# Fitting a minibinder to a strand of a Corynebacterium stress protein

An exposed β-strand poses a mixed chemical problem: its backbone offers hydrogen bonds with strict geometry, while the surrounding side chains range from greasy to charged. Our target, a stress protein from Corynebacterium (possibly one domain of it), presents such a site to a 64-residue minibinder. All structures and outcomes here are computed predictions, not laboratory measurements.

Target sequence: MHSYNSIAVGTDGSPTSLVAVRAAASLARVYDAQLTVICAHYTASGSMLNSTNAELSKIDIVTETGSQEILARARAIAEEEQAPRINVVSKAGQPANVLLESVAEYEVDLLVVGNKGMRSLAGRLFGNIPGNVAKKAPVDVMLVDTRAEGHD

Starting binder: DDPPELLYYGEVEKNGDLYELKIEQQGDLFIFVPYNIYDGSEIRVYFKSLETLLDFVEVWLENN

Structure prediction before any mutation:
Amino acid sequence: MHSYNSIAVGTDGSPTSLVAVRAAASLARVYDAQLTVICAHYTASGSMLNSTNAELSKIDIVTETGSQEILARARAIAEEEQAPRINVVSKAGQPANVLLESVAEYEVDLLVVGNKGMRSLAGRLFGNIPGNVAKKAPVDVMLVDTRAEGHD
Amino acid sequence: DDPPELLYYGEVEKNGDLYELKIEQQGDLFIFVPYNIYDGSEIRVYFKSLETLLDFVEVWLENN
Repeated sequence: MHSYNSIAVGTDGSPTSLVAVRAAASLARVYDAQLTVICAHYTASGSMLNSTNAELSKIDIVTETGSQEILARARAIAEEEQAPRINVVSKAGQPANVLLESVAEYEVDLLVVGNKGMRSLAGRLFGNIPGNVAKKAPVDVMLVDTRAEGHD
Repeated sequence: DDPPELLYYGEVEKNGDLYELKIEQQGDLFIFVPYNIYDGSEIRVYFKSLETLLDFVEVWLENN
């Protein structure tokens, strides 16, 4: 029986990403796996300067301080789900790069991201074509889509 | 991209909700798609092997 040992989830604090955190935490409990919650924050690095202003204006800016608040909320969610080992990580950079670097760094074998709307982490990470997610990801990937979240 | 091929379709009750379950294949990827009929929520899990997908489905069915 295949098992997961290291599960990662990305969050930007959006409702969809926090539902993904809960799903990942529940799986971490079930598999007795480490959970790593990852939030990318903004920096004025050369990498961010390669983006067009229009692309940047479509993204809420997450500061380092803001990322700590997001991760505190995500940790609380993961604790509610009784994830056995929770690590929260804030890293400077583009979300997709931060997630892929973290997959290697923490030896992740399952990556979890929210998949709702054009501002979803999955959309920013892998574009609007879900089939490309697993082709580009080095590990198994779960996309969480929550039509019933608090927008009703 | 080739359209995904449907390998399995079924319905199951889990935690009082009714789910529509699909297993699809797209190229070398195997995809598990549980869709909750009551609230419209969906997850899509992409696996590099069918064996891993089937193990995951068993775990998913047995747990909350």

At the start, binder Glu42, Arg44 and Tyr46 pair through their backbones with target Asp145, Leu143 and Val141. Between them, Ile43 and Val45 of the binder's fourth strand rest against target Met142. From the binder's helix, Phe56 reaches target Tyr4, Leu27, Tyr31 and Met142.

Every mutation is in the binder. Each design is built from, and compared with, the best so far, called the working design.

## The loop and helix flanking the strand

Problem 1. How do Asp28Lys, Arg44Glu and Thr52Arg alter the interaction with the target?

Solution. The predicted interaction is essentially unaltered. In the helix, Arg52 keeps threonine's contact with target His2 and adds a salt bridge to target Asp140. Binder Glu44 preserves the backbone pairing, and loop residue 28 makes no lasting contact. The new bridge brings no net gain in this combination, so the starting binder remains the working design.

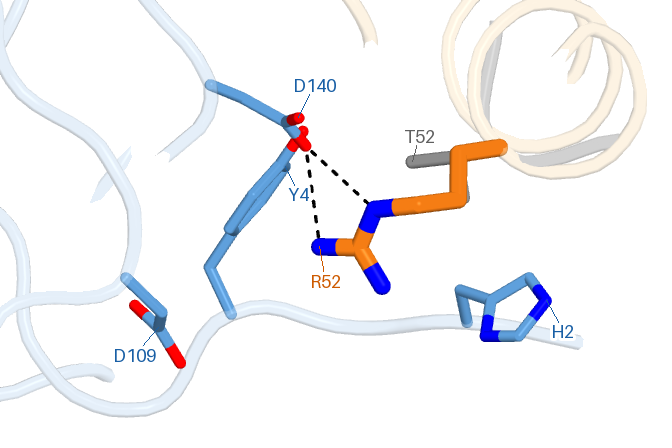
Thr52Arg, with the old side chain gray, the new one orange, and target His2, Tyr4, Asp109 and Asp140 blue. In every panel, a dashed line is a polar contact in that particular model; the discussion ignores those that don't recur across predictions.

Problem 2. How would Pro4Ile, Asp28Lys, Ser41Ile and Thr52Arg change the binder's engagement with the target?

Solution. They strengthen predicted engagement. Binder Ser41 only grazes the target, whereas Ile41 settles against target Val19, a suitably nonpolar partner. Binder Arg52 bridges to target Asp140 and hydrogen-bonds to target His2, while loop residues 4 and 28 lack steady contacts. Ile41 plausibly contributes, though it is not tested alone. All four mutations enter the working design.

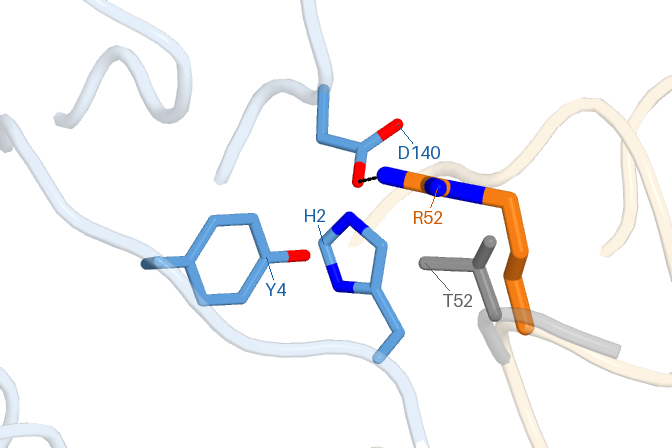
Thr52Arg beside target His2, Tyr4 and Asp140.

Problem 3. Good or bad for binding: Ile41Lys, Glu42Ile, Asp55Gln and Asn63Val?

Solution. Very bad, by prediction. Binder Lys41 gives up target Val19, and Ile42 keeps its backbone pairing but loses glutamate's salt bridge to target Arg147. In the helix, Gln55 loses aspartate's hydrogen bond to the backbone of target His2. Binder residue 63 still meets target Val30. The losses cannot be weighed separately, and nothing is kept.

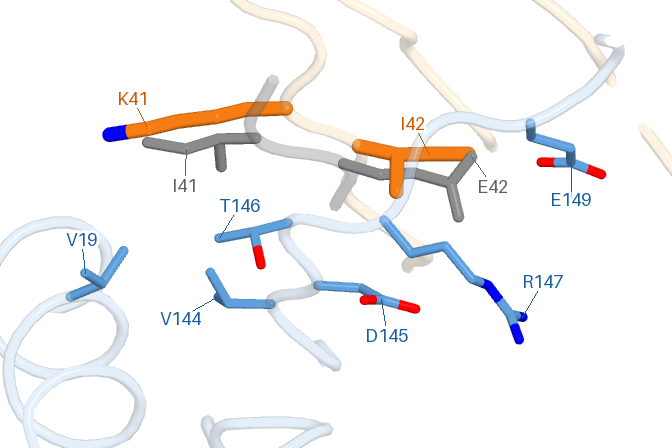
Glu42Ile and Ile41Lys near target Val19, Asp145 and Arg147.

## The aromatic residues of strand and helix

Problem 4. Claim: a design with Leu29Val, Tyr46Leu, Asp55Ala and Phe56Gly binds about as well as the working design. True or false?

Solution. False; it is predicted to bind far worse, and is set aside. No reliable placement emerges, so only the old contacts can guide us. Binder Leu29 touches target Ala134, Tyr46 lies against target Pro130 and Leu143, and Asp55 and Phe56 tie the helix to the target. Shrinking all four probably removes too much contact surface, and glycine may also destabilize the helix.

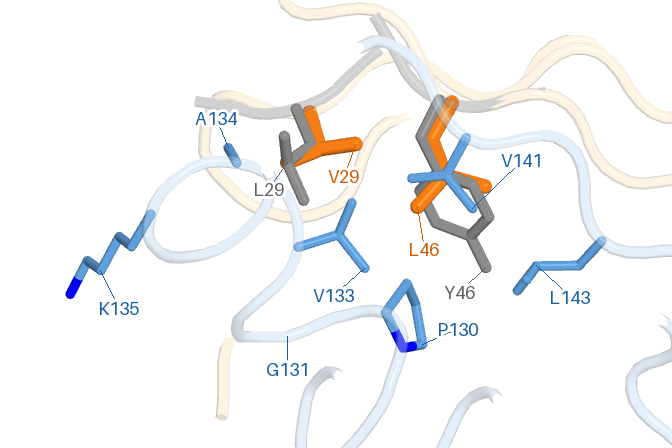
Tyr46Leu and Leu29Val with target Pro130, Ala134 and Leu143.

Problem 5. How do Asp2Val, Arg44Met, Tyr46Phe and Phe56Ile alter the interaction?

Solution. The modelled interaction is diminished, and the binder shifts. Its strand stays paired, with Met44 reaching target Met118 and Phe46 exchanging target Pro130 for target Ala134 and Lys135. However, binder Ile56 misses target Leu27, and Ile41 leaves target Val19. Binder residue 2 has no steady partner. The new contacts apparently fail to repay the losses, and the working design stands.

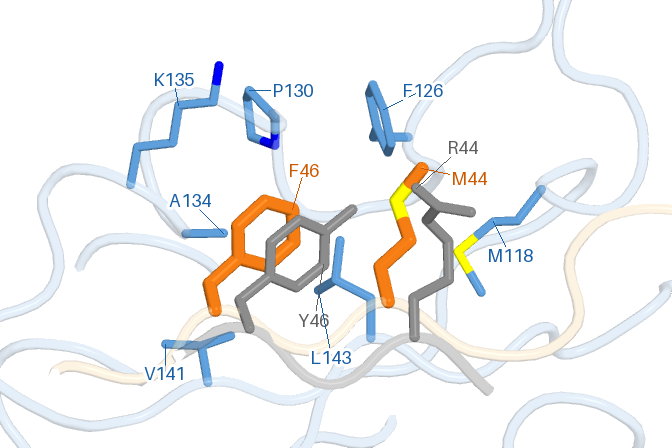
Tyr46Phe and Arg44Met among target Met118, Pro130, Ala134, Lys135 and Leu143.

Problem 6. How would Phe47Trp, Lys48Leu, Val59Phe and Asn63Tyr change engagement?

Solution. They greatly weaken predicted engagement, leaving no trustworthy complex. In the working design, which stays, Phe47, Val59 and Asn63 touch target Asp140, Tyr31 and Val30 respectively, while Lys48 skims target Ala134 and Ala137. Putting larger rings at positions already in contact may crowd the interface.

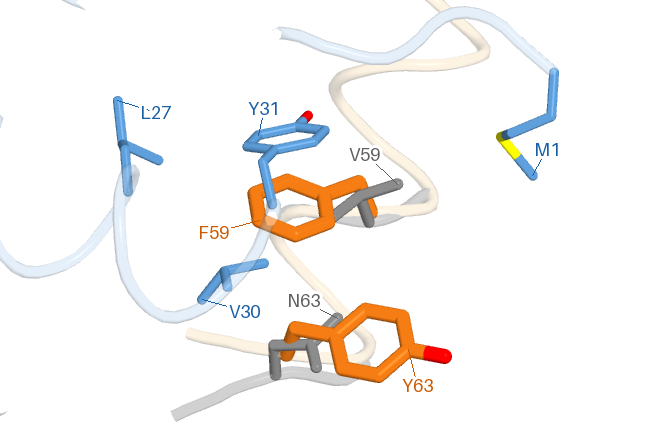
Val59Phe and Asn63Tyr, superimposed on the working design's pose, near target Leu27, Val30 and Tyr31.

Problem 7. Good or bad for binding: Ile41Ala, Ile43Trp, Tyr46Ala and Val59Ile?

Solution. Bad, with a large predicted loss and no convincing bound arrangement. The alanines remove side chains that reach target Val19, Pro130 and Leu143, while tryptophan adds bulk where isoleucine meets target Met142. Binder residue 59, beside target Tyr31, grows only a little. Both gaps and crowding are plausible causes, and the mutations are discarded.

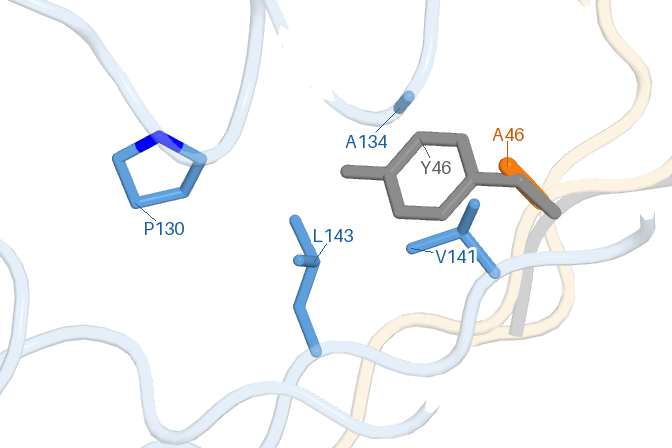
Tyr46Ala with target Pro130, Ala134, Val141 and Leu143.

Problem 8. Claim: Asp2Tyr, Ile41Asp and Tyr46Val leave binding about equal to that of the working design. True or false?

Solution. False; computed binding is worse. Binder Val46 keeps the backbone bond to target Val141 but no longer reaches target Pro130 or Leu143. Binder Asp41 trades target Val19 for target Thr146, and the binder's Tyr2 finds no partner. Valine suits a strand, so lost nonpolar contact seems likelier than damaged pairing. The working design is unchanged.

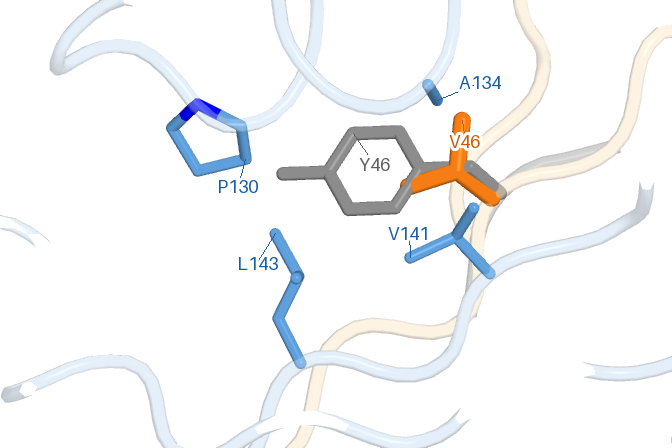
Tyr46Val facing target Pro130, Ala134, Val141 and Leu143.

Problem 9. How do Gly40Tyr and Phe56Leu alter the interaction?

Solution. The predicted interaction is sharply diminished. Binder Leu56 merely brushes target Tyr4 and Tyr31, losing the ring's contacts with target Leu27 and Met142. Loop residue 40 retains its backbone bond to target Arg147. This suggests that the helix needs phenylalanine's size and shape, although replacing glycine could also strain the loop. Neither mutation is kept.

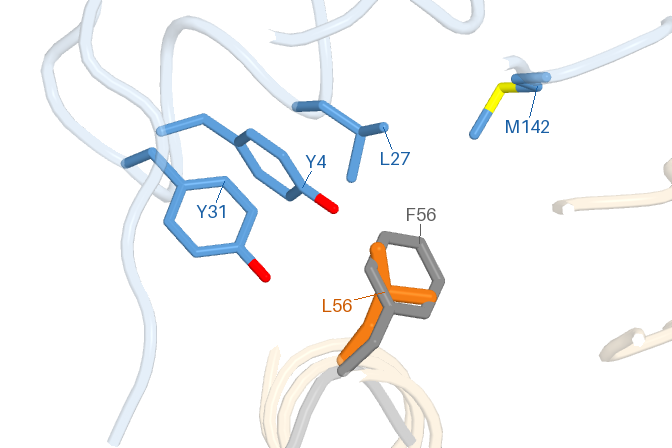
Phe56Leu amid target Tyr4, Leu27, Tyr31 and Met142.

## The pairing strand and its approach loop

Problem 10. How would Gly10Ser, Ile41Glu, Arg44Glu and Glu51Gln change engagement?

Solution. They weaken modelled engagement and are dropped. Binder Glu41 meets target Thr146 instead of target Val19, and the binder's existing Glu42 now lies near the like-charged target Asp145. Binder Glu44 stays paired, while residues 10 and 51 make no stable contact. A lost nonpolar contact and charge repulsion may both contribute.

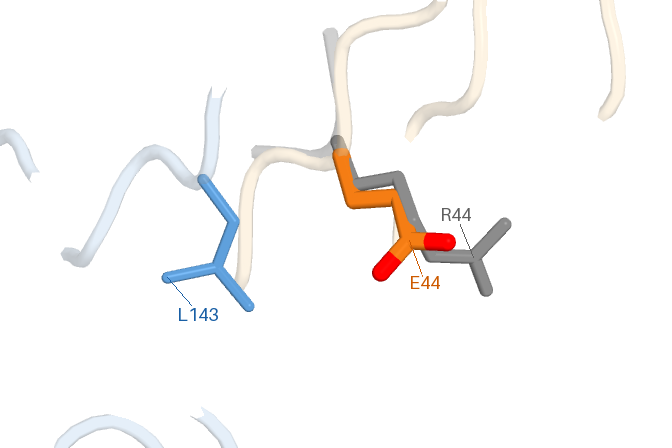
Arg44Glu alongside target Leu143.

Problem 11. Good or bad for binding: Ile43Glu and Val45Ile?

Solution. Bad, by a wide predicted margin. Binder Ile45 rests on target Met142 as valine does, but Glu43 replaces isoleucine's close fit there with glancing contacts. The likelier culprit is the carboxylate, which is costly to take out of water beside a nonpolar surface. Neither mutation carries forward.

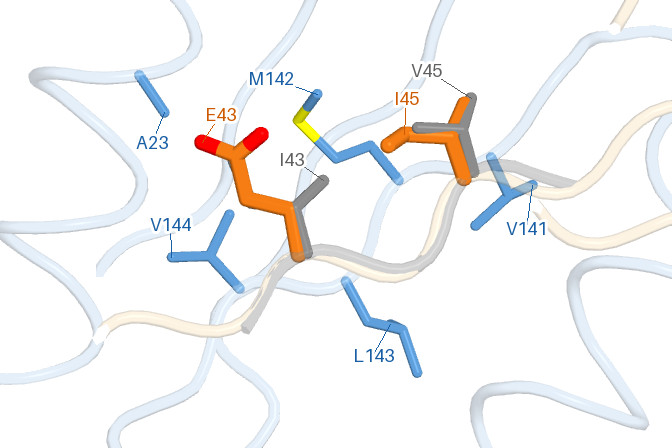
Ile43Glu and Val45Ile with target Ala23, Met142 and Val144.

Problem 12. Claim: the working design and one with Asp2Pro, Ile41Ser, Arg52Thr and Asn63Ser bind about equally. True or false?

Solution. False; the new design is expected to bind far worse and is not adopted. Restoring the binder's original residues at 41 and 52 removes the contact with target Val19 and the salt bridge to target Asp140. Binder Ser63 still touches target Val30, and residue 2 remains unengaged. This supports the value of Ile41 and Arg52 together, without ranking them.

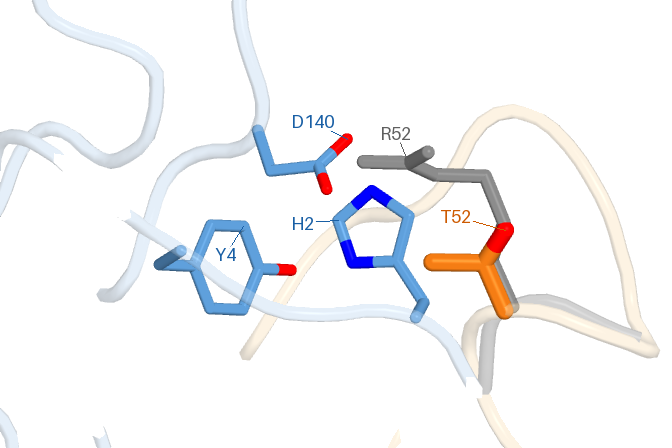
Arg52Thr beside target His2, Tyr4 and Asp140.

Problem 13. How do Glu20Gln, Ile43Met, Val45Glu and Asn63Arg alter the interaction?

Solution. The computed interaction is greatly diminished, and the binder cannot be placed reliably. Beforehand, binder residues 43 and 45 both cover target Met142, residue 63 touches target Val30, and residue 20 has no steady contact. A charge beside the methionine is again a reasonable suspect, though unproven. The working design stays.

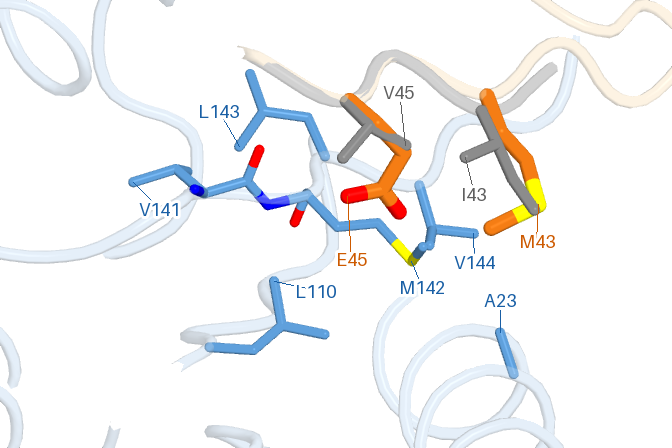
Ile43Met and Val45Glu, overlaid on the working design's pose, near target Ala23, Leu110 and Met142.

Problem 14. How would Glu42Leu and Arg44Glu change engagement?

Solution. They strengthen predicted engagement, and both join the working design. The backbone bonds to target Asp145 and Leu143 persist, although target Arg147 loses its salt bridge to binder residue 42 and its backbone bond to binder Gly40. These contacts do not explain the gain. Removing an acid near target Asp145 might help, but Glu42Ile also does so in a design that fares far worse, so context seems to matter.

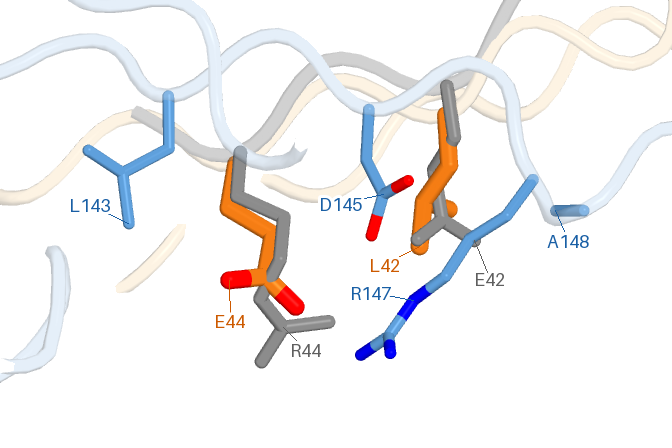
Glu42Leu and Arg44Glu along target Leu143, Asp145, Arg147 and Ala148.

## The centre of the interface

Problem 15. Good or bad for binding: Tyr46Glu and Asn64Glu?

Solution. Bad; predicted binding falls steeply. Binder Glu46 remains paired with target Val141 but loses the ring's contacts with target Ala134 and Leu143. The binder's last residue loses its backbone hydrogen bond to target Arg29, and its Phe56 leaves target Met142. Glutamate is probably a poor cover for the nonpolar patch under the tyrosine. Both mutations are discarded.

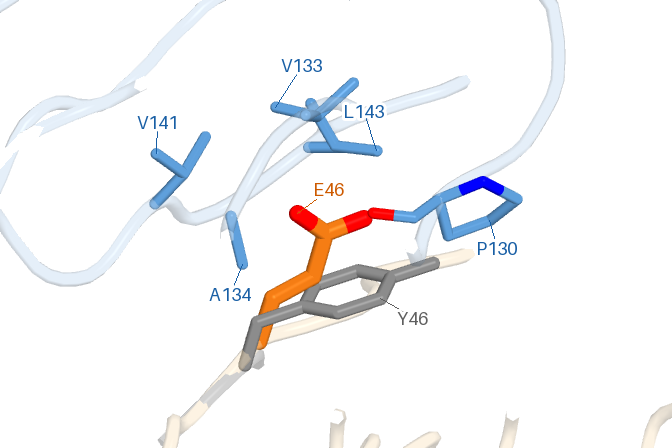
Tyr46Glu near target Ala134, Val141 and Leu143.

Problem 16. Claim: a design with Ile43Tyr and Phe56Leu binds about as well as the working design. True or false?

Solution. False; modelled binding is far worse, with no dependable complex. Both original side chains touch target Met142, and binder Phe56 also meets target Tyr4 and Leu27. Adding a ring to the strand while removing one from the helix presumably spoils their shared fit. The working design is retained.

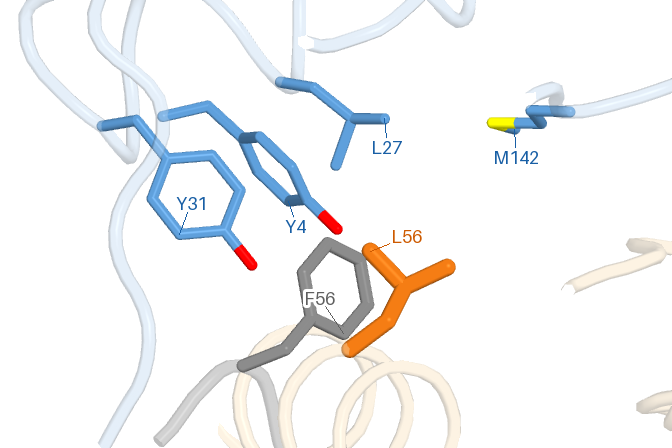
Phe56Leu with target Tyr4, Leu27, Tyr31 and Met142.

Problem 17. How do Tyr35Asn, Asp39Lys and Val45Leu alter the interaction?

Solution. The predicted interaction is enhanced, and all three enter the working design. Binder Leu45 keeps valine's contact with target Met142, while residues 35 and 39 have no steady partner before or after. Elsewhere, binder Gln26, Val33 and Ile41 gain contacts with target Lys135, Arg124 and Arg119 respectively, and binder Phe56 leaves target Tyr4 and Met142. The longer leucine may reseat the interface, but its effect is not isolated.

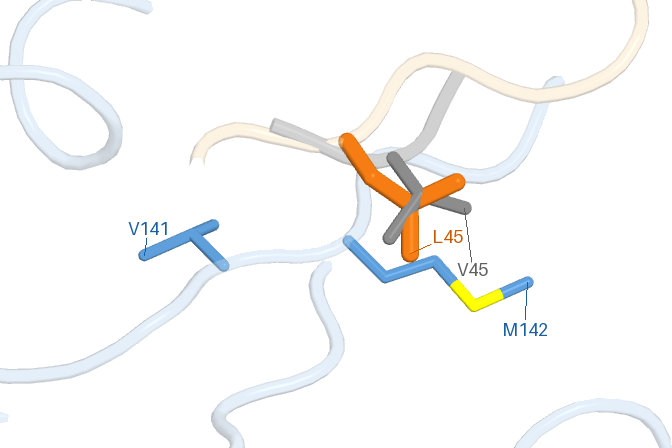
Val45Leu beside target Val141 and Met142.

Problem 18. How would Asn35Tyr and Leu45Val change engagement?

Solution. They weaken computed engagement and are not kept. Binder Val45 still meets target Met142, and Tyr35 makes no lasting contact. Binder Phe56 regains target Tyr4 and Met142, but binder Glu24 and Val33 lose target Arg124, and Gln26 loses target Lys135. Since the binder retains Lys39, the comparison suggests that Asn35, Leu45 or both contribute to the previous gain.

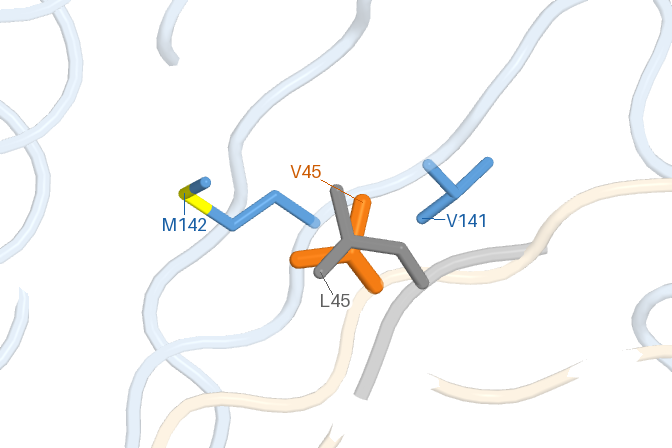
Leu45Val beside target Val141 and Met142.

## The whole interface

The best design is that of Problem 17, predicted to bind far better than the start, with a confidently modelled interface. It carries Pro4Ile, Asp28Lys, Tyr35Asn, Asp39Lys, Ser41Ile, Glu42Leu, Arg44Glu, Val45Leu and Thr52Arg.

Final binder: DDPIELLYYGEVEKNGDLYELKIEQQGKLFIFVPNNIYKGILIELYFKSLERLLDFVEVWLENN

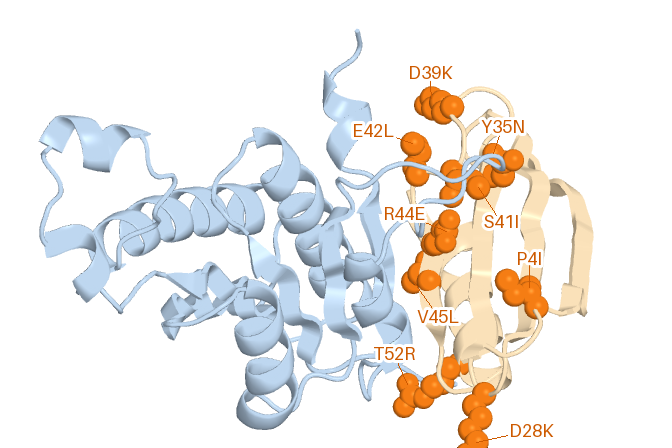
The final complex, with the target pale blue, the binder pale orange, and side chains that differ from the start as orange spheres.

The predictions favor a binder whose backbone pairs with target Val141, Leu143 and Asp145, supported by well-fitted nonpolar side chains. That means isoleucine at binder position 43 and a medium aliphatic residue such as leucine at 45, both over target Met142. It also means tyrosine at 46 over target Ala134 and Leu143, and phenylalanine at 56 against target Leu27.

Around this core, they favor isoleucine at binder position 41, which ends up against target Arg124 and Leu125, with leucine next to it at 42. Charges are best placed opposite their complements: binder Arg52 with target Asp140, and binder Glu24 and Glu44 with target Arg124.

Because the mutations come in groups, each preference is an inference. Within that limit, the predictions advise against acids at binder positions 43, 45 and 46, bulky rings at 43, smaller side chains at 46 and 56, and small or charged residues at 41.